# Fitting a minibinder to a lipocalin-like protein

This site poses a mixed chemical problem: nonpolar side chains lie among charged ones and exposed backbone groups, so a binder must cover greasy patches without stranding polar partners. The target is a lipocalin-like domain-containing protein, possibly a single domain of it, and the binder has 93 residues.

Target sequence: MDERNQFIGIWRLMKWTAKQGDGQVLYPYGEDAVGQILYDAKGNVMVEIMKQQRKLFASNDFLHGTAEEILSAYNGFIAYCGTYDIDLVAKRVIHHIKISSFPNWVGQDQIRYYDFQNGSLRLRAPAIGTAQHELIWQKIQ

Starting binder: MKVIYKLSGIAEEEFESEEDLEEELLEYMDEEIVERIISIIEKAIERVKNGAKHQNIQKLVKDENEQYILILYVERVGDEIIAFILIEKFNLQ

Predicted starting complex, target first:
């Protein structure tokens, strides 16, 4: 069976951790972060992850937040989409990003090391110079 | 300001000049790919010299024949800039 087929589906975020060099484990968006990643058969990837608690805009108008409201909304949310490629030998997936909430990722790549275990997908970001980020995803569709 | 280039992956070596890094990379990959990798590294170093606290860049760099991943982290440490450079071949199936 093509391991590429195991990616295909909709996955719910179960956990996002960042392990520091001293072994301390942090939760960048908290232990209750929510998120979804989709991989489709045509090579598309879509990702969104957010903190459960972000400040509401008092105006109820998404174009009219205070600086504090906008900062809270941005700092607690990341989303992007694009295409993906898989390196089955090195167990890597590369996300080629077309649209991103973080402007610096537009037209750039994000490399993830992956493994599959018991219906879960673990994605680990490269940890050169940074904390070791790990996201656990569970397939829901 | 002094720049230290720490290459890992395809080779394990440190360099104190971009020229020496470039010469090492040319032993592994096409000149076109090396030029693009060096350009990415140069821009990241320039941003740190201009006040950015660090740069974290990931890119698939390829031509018709070859494909490599670049994982680049650049930061200032004291009076030096250190570029951590991971380069590995990308294996299409």
């Amino acid at each position: 069976m093509d391991e590429r087929n195991q990616f295909i589906g909709i996955w719910r975020l179960m956990k996002w951790t960042a392990k520091q060099g001293d072994g301390q484990v942090l939760y960048p968006y908290g232990e209750d972060a929510v998120g979804q990643i989709l991989y489709d058969a045509k090579g598309n990837v879509m990702v969104e992850i957010m903190k459960q608690q972000r400040k509401l805009f008092a105006s109820n108008d998404f174009l009219h937040g205070t600086a504090e409201e906008i900062l809270s909304a941005y700092n607690g949310f990341i989303a992007y989409c694009g295409t993906y490629d898989i390196d089955l030998v090195a167990k890597r997936v590369i996300h080629h990003i077309k649209i991103s909430s973080f402007p610096n990722w537009v037209g750039q790549d994000q490399i993830r090391y992956y493994d599959f275990q018991n219906g879960s997908l673990r994605l680990r970001a490269p940890a050169i110079g940074t904390a070791q980020h790990e996201l656990i995803w569970q397939k829901i569709q | 300001m002094k720049v230290i280039y720490k290459l890992s992956g395809i080779a394990e070596e440190e360099f104190e000049s971009e020229e020496d890094l470039e010469e090492e990379l040319l032993e592994y990959m096409d000149e076109e790919i090396v030029e693009r990798i060096i350009s990415i590294i140069e821009k990241a170093i320039e941003r740190v010299k201009n006040g950015a606290k660090h740069q974290n860049i990931q890119k698939l760099v390829k031509d018709e024949n070859e494909q490599y991943i670049l994982i680049l982290y650049v930061e200032r440490v004291g009076d030096e800039i250190i570029a951590f450079i991971l380069i590995e071949k990308f294996n299409l199936q």

All structures and effects here come from computer prediction, and none is measured. Each candidate makes substitutions in the best design so far, initially the starting binder, and is compared with it.

## K59D

Q: Binder K59, on strand 3, hydrogen-bonds to the backbone of target G107. Is predicted binding up, down or flat after K59D?

A: Far down. That bond disappears, and the aspartate sits near target D109, where like charges probably repel.

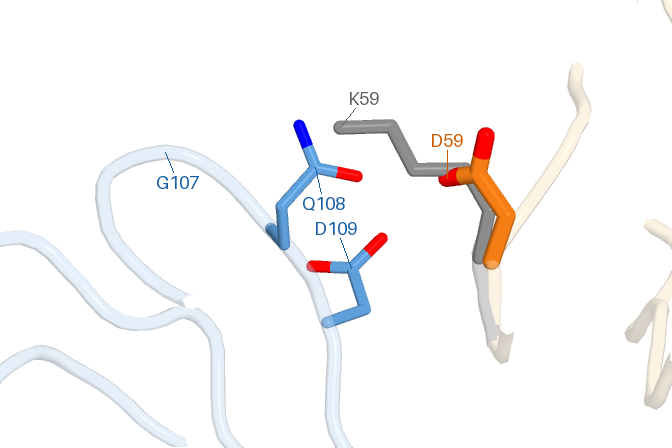
K59D near target G107, Q108 and D109, with the old side chain gray, the new one orange and target residues blue. In every panel, a dashed line is a polar contact in that particular model; the text goes by what most predictions agree on, which may be fewer bonds.

## F84L

Q: Binder F84, on strand 5, rests against target I128. Is F84L likely to hurt the interaction?

A: Yes, the prediction worsens. The binder docks differently, with leucine against target R12, M14, Q138 and I140. The contacts do not explain the move.

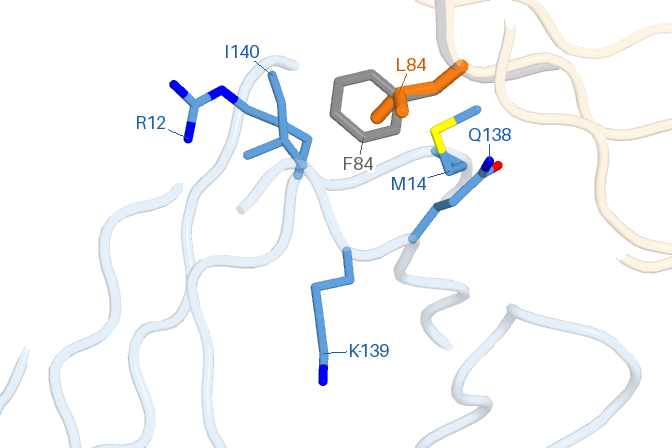
F84L near target R12, M14, Q138 and I140, with the old binder laid onto the new pose.

## L70I

Q: Binder L70, on strand 4, only grazes target I111. Does L70I gain or lose predicted affinity?

A: Neither, and it is not kept. Isoleucine makes the same glancing contact, suggesting a peripheral position. Binder Y73 loses its hydrogen bond to target G129 at little apparent cost.

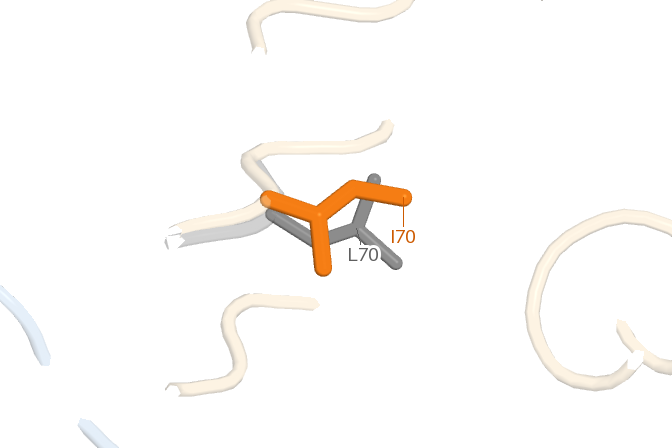
L70I, with no target residue near enough to draw.

## Q58N+L60K

Q: On binder strand 3, Q58 hydrogen-bonds to the target's I111 backbone and touches Q110, I111 and P126. L60 lies against target I94 and H96, its backbone bonding to D109. Does Q58N+L60K leave predicted affinity intact?

A: No, it drops sharply, and no reliable pose emerges. Asparagine may be too short for the bond, or lysine unsuited to a nonpolar contact.

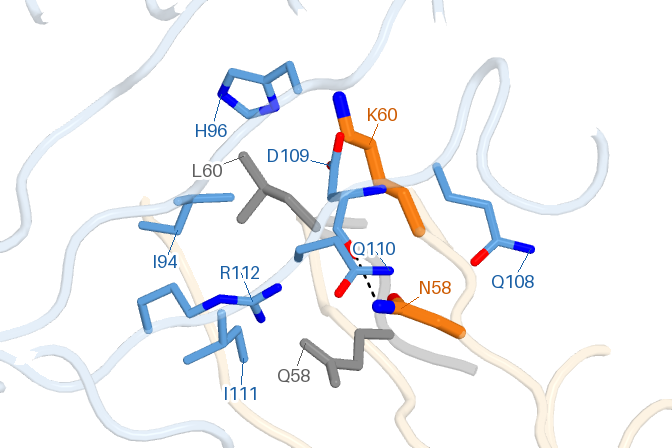
Q58N+L60K near target I94, H96, D109 and I111.

## I71V+F90Y

Q: Binder I71, on strand 4, contacts target I111, P126 and I128, while loop residue F90 covers target D85, I86, D87 and I94. Where does predicted binding go after I71V+F90Y?

A: Down. Valine loses target I111, and tyrosine keeps only D87 and I94. Thinner packing may outweigh a new hydrogen bond from binder E88 to target Y113, though neither substitution is isolated.

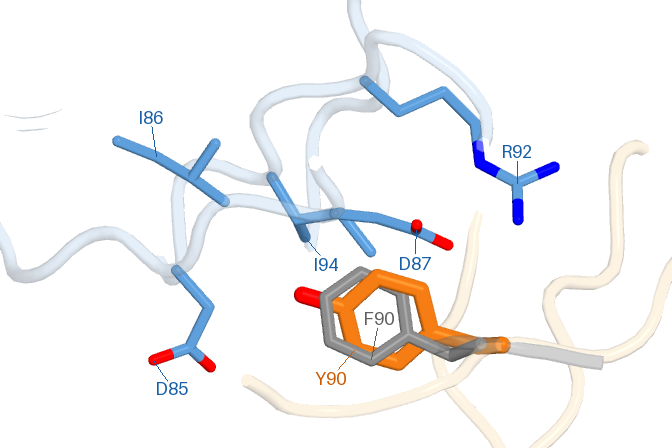
F90Y near target D85, I86, D87 and I94.

## Q58R

Q: Binder Q58 both packs against target I111 and bonds to its backbone. Could you say whether Q58R is likely to hurt?

A: Yes, the predicted loss is large, and the binder's placement becomes uncertain. Glutamine's length and neutral amide probably fit here in a way that long, charged arginine cannot.

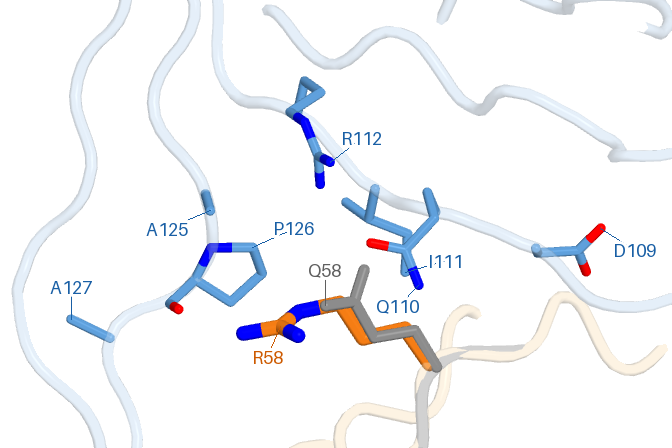
Q58R laid onto the earlier pose, near target Q110, I111 and P126.

## N91K

Q: Binder loop residue N91 hydrogen-bonds to target D87 through backbone and side chain, and touches V89. Tell me whether N91K gains or loses predicted affinity.

A: It loses. Lysine merely brushes target I86 and D87, and the bonds are gone. Well-placed hydrogen bonds seem to matter more here than opposite charge.

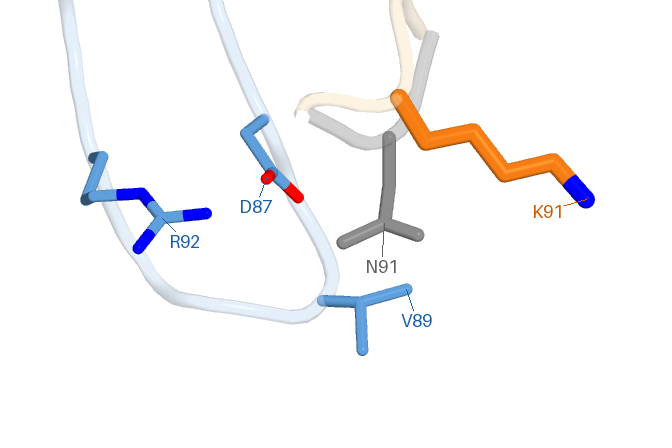
N91K near target D87, V89 and R92.

## K59F+F84Y+E88R+Q93N

Q: Binder K59 bonds to target G107, F84 touches I128, E88 forms a salt bridge with R92, and Q93 meets L88. Does predicted affinity survive K59F+F84Y+E88R+Q93N?

A: No, it falls steeply, with no dependable pose. Arginine facing target R92 is a plausible cause, as is losing the lysine's bond, but the effects cannot be separated.

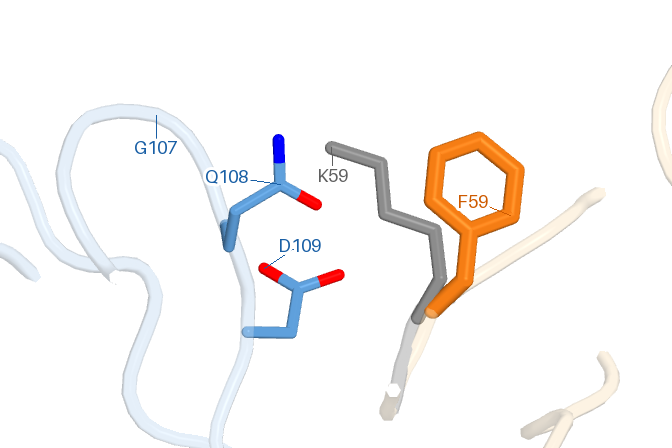
K59F laid onto the earlier pose, near target G107, Q108 and D109.

## Q58K+E88K

Q: Binder Q58 bonds to target I111, and E88, on strand 5, pairs with target R92. Is modelled binding up, down or flat after Q58K+E88K?

A: Far down, and the binder finds no convincing position. Losing the amide and reversing the salt bridge's charge could each be responsible.

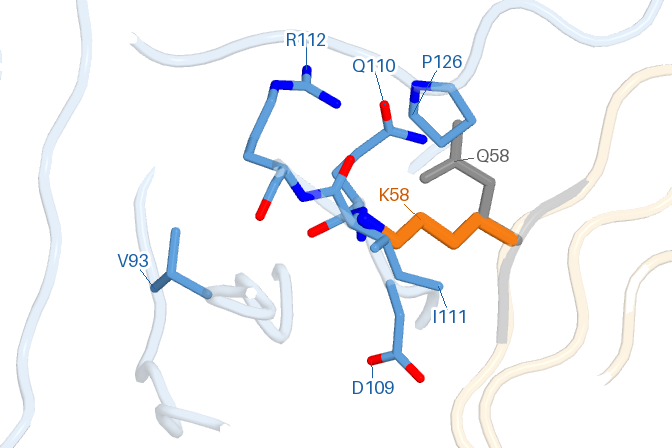
Q58K laid onto the earlier pose, near target Q110, I111 and P126.

## I71L+F84K+L86A+F90L

Q: Binder I71, F84 and L86 all meet target I128, while F90 covers target D85 to D87 and I94. Is I71L+F84K+L86A+F90L likely to hurt?

A: Yes, predicted binding weakens. Binder L71 loses target I111, A86 scarcely reaches I128, and L90 loses D85 and I86. Strand 3 also sheds contacts, suggesting a generally looser fit.

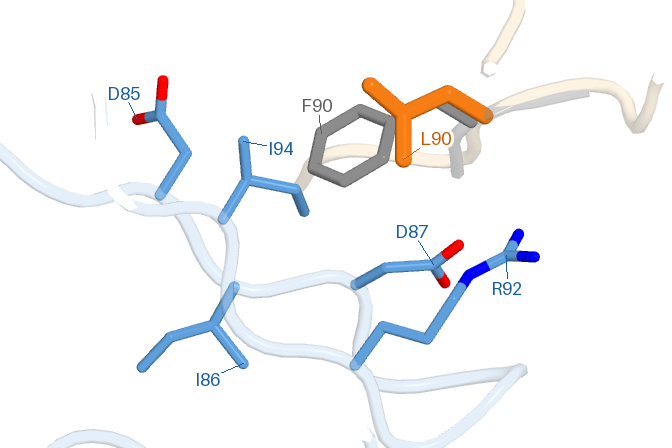
F90L near target D85, I86, D87 and I94.

## F84E+Q93N

Q: Binder F84 rests on target I128, and terminal Q93 on target L88. Does F84E+Q93N gain or lose predicted affinity?

A: It gains, becoming the best design so far. Glutamate still lies against target I128, so a ring seems unnecessary there. Asparagine lightly touches target R4, I86 and L88. These contacts do not explain the gain or reveal which substitution supplies it.

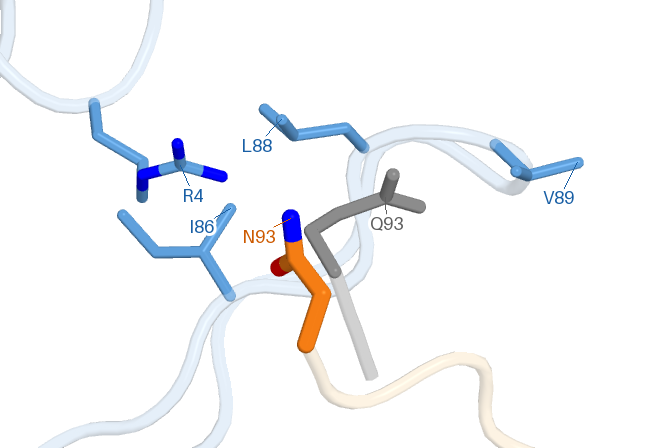
Q93N near target R4, I86, L88 and V89.

## Q58M+L60F+E84K+E88A

Q: Binder Q58 bonds to target I111, L60 touches I94 and H96, E84 meets I128, and E88 pairs with R92. Does Q58M+L60F+E84K+E88A leave computed affinity intact?

A: No, it drops heavily, leaving no trustworthy pose. Methionine cannot replace the amide's hydrogen bond, nor alanine the salt bridge, and either loss may contribute.

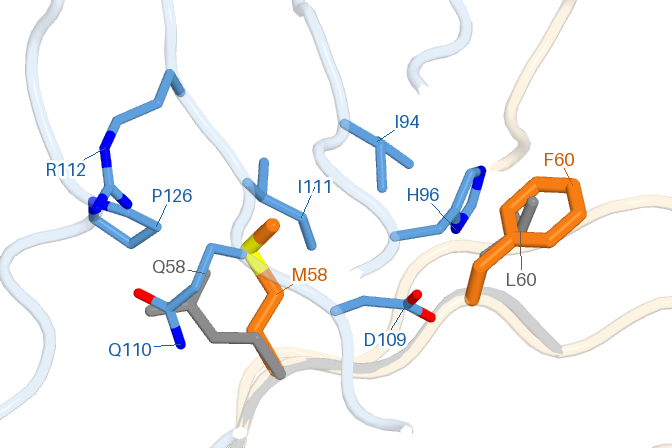
Q58M+L60F laid onto the earlier pose, near target I94, H96, I111 and P126.

## L70M+Y73I

Q: On binder strand 4, L70 skims target I111, and Y73 spans target I128, G129 and T130. Which way does predicted binding move after L70M+Y73I?

A: Down. Methionine stays peripheral, while isoleucine reaches only target I128, which binder L86 stops packing against. Losing the broad ring is the likelier cause, though it is not tested alone.

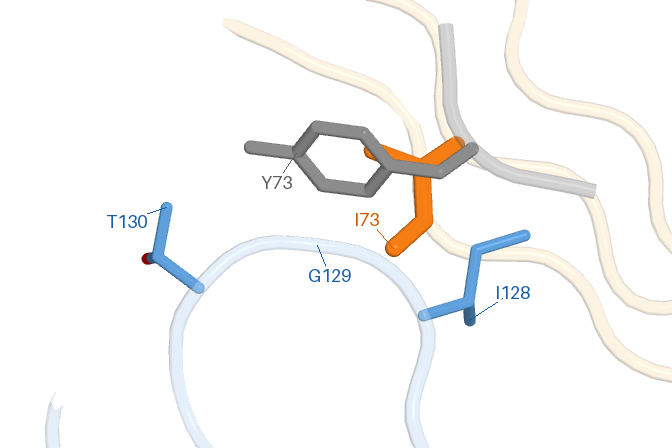
Y73I near target I128, G129 and T130.

## I71L+E84T+N91E+L92P

Q: Binder I71 contacts target I111, P126 and I128, E84 touches I128, N91 bonds to D87, and L92 meets D85. Would I71L+E84T+N91E+L92P be expected to hurt?

A: Yes, the prediction worsens. Binder positions 71 and 84 keep their partners, but E91 loses the bonds to target D87, and P92 leaves D85. Acid beside acid and a stiffened loop are both plausible causes.

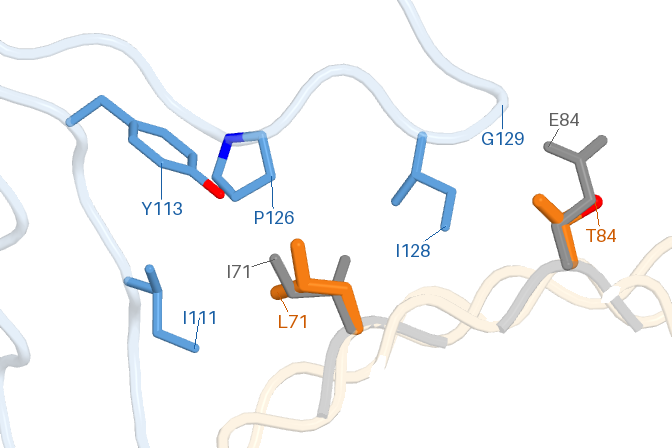
I71L+E84T near target I111, P126 and I128.

## I71A

Q: Binder I71 sits against target I111, P126 and I128. Tell me whether I71A gains or loses predicted affinity.

A: It gains and is carried forward. Alanine keeps target P126 and I128, while binder E84 now hydrogen-bonds to the target's G129 backbone and binder E88 to target Y113. Less bulk may let these neighbors settle, despite lost packing on target I111 and between binder L86 and target I128. Valine also allowed the Y113 bond, but came with F90Y.

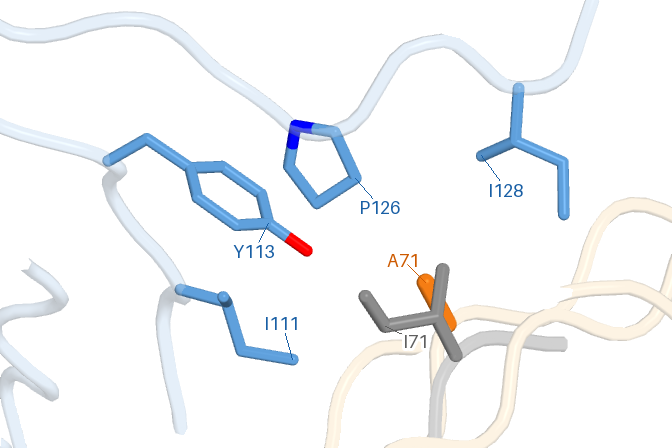
I71A near target I111, Y113, P126 and I128.

## Y28K+L60M+K89P+N91H

Q: Binder Y28, on helix 1, has no lasting target contact. L60 touches target I94 and H96, K89's backbone bonds to R92, and N91 bonds to D87. Does Y28K+L60M+K89P+N91H leave predicted affinity unchanged?

A: No, it rises, making this the best design so far. Binder K28 stays clear of the target, M60 keeps H96 but loses I94, and P89 and H91 preserve their predecessors' bonds. Proline may steady the neighboring loop, but the contacts single out no cause.

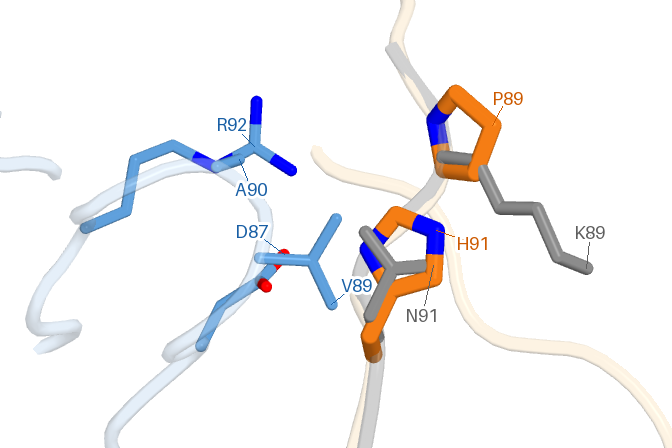
K89P+N91H near target D87, V89, A90 and R92.

## K59L+L86W

Q: Binder K59 bonds to target G107, while L86 now only brushes target Y113, P126 and I128. Is predicted binding up, down or flat after K59L+L86W?

A: Down. Leucine trades the bond for contact with target Q108. Tryptophan reaches target I111 and P126, but binder Q58 and A71 lose P126, and Y73 loses I128. Crowding or the missing bond may outweigh the contacts gained elsewhere.

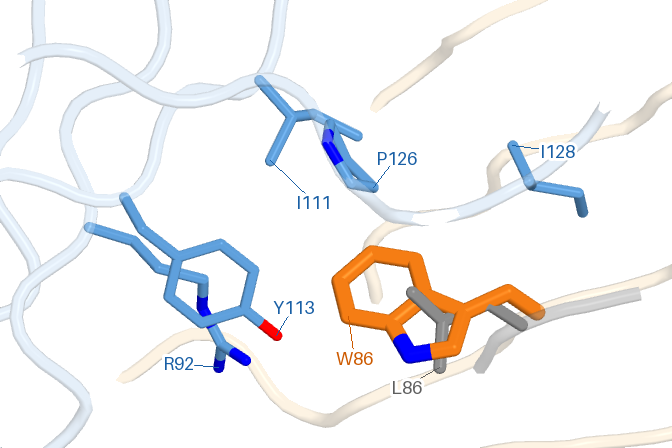
L86W near target I111, Y113, P126 and I128.

## What this target wants

The best design overall carries Y28K+L60M+I71A+F84E+K89P+N91H+Q93N. Its predicted binding is far better than the start's, with a confidently modelled interface.

Final binder: MKVIYKLSGIAEEEFESEEDLEEELLEKMDEEIVERIISIIEKAIERVKNGAKHQNIQKMVKDENEQYILALYVERVGDEIIAEILIEPFHLN

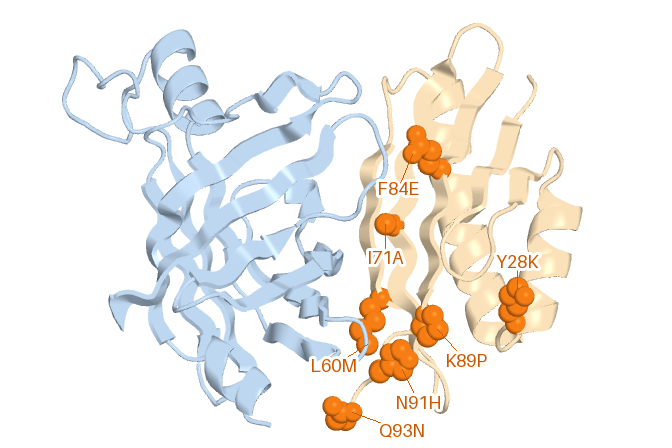
The final complex, with the target pale blue, the binder pale orange and changed side chains as orange spheres.

The predictions favor precise polar partners: binder Q58 for the target's I111 backbone, K59 for G107, E88 for R92 and Y113, and histidine or asparagine at 91 for D87. Binder E84 also reaches the target's G129 backbone. For packing, they favor small alanine at binder position 71, against target P126 and I128, and leucine or methionine at 60, against H96. The rings of binder Y73, over target I128 to T130, and F90, over I86 and I94, appear worth keeping, although the evidence comes from combined substitutions.

The predictions argue against replacing binder Q58, putting an acid at 59 near target D109, or using lysine at 91 or leucine at 84. More tentatively, they disfavor positive charge at binder position 88, an acid at 91 and a bulky ring at 86.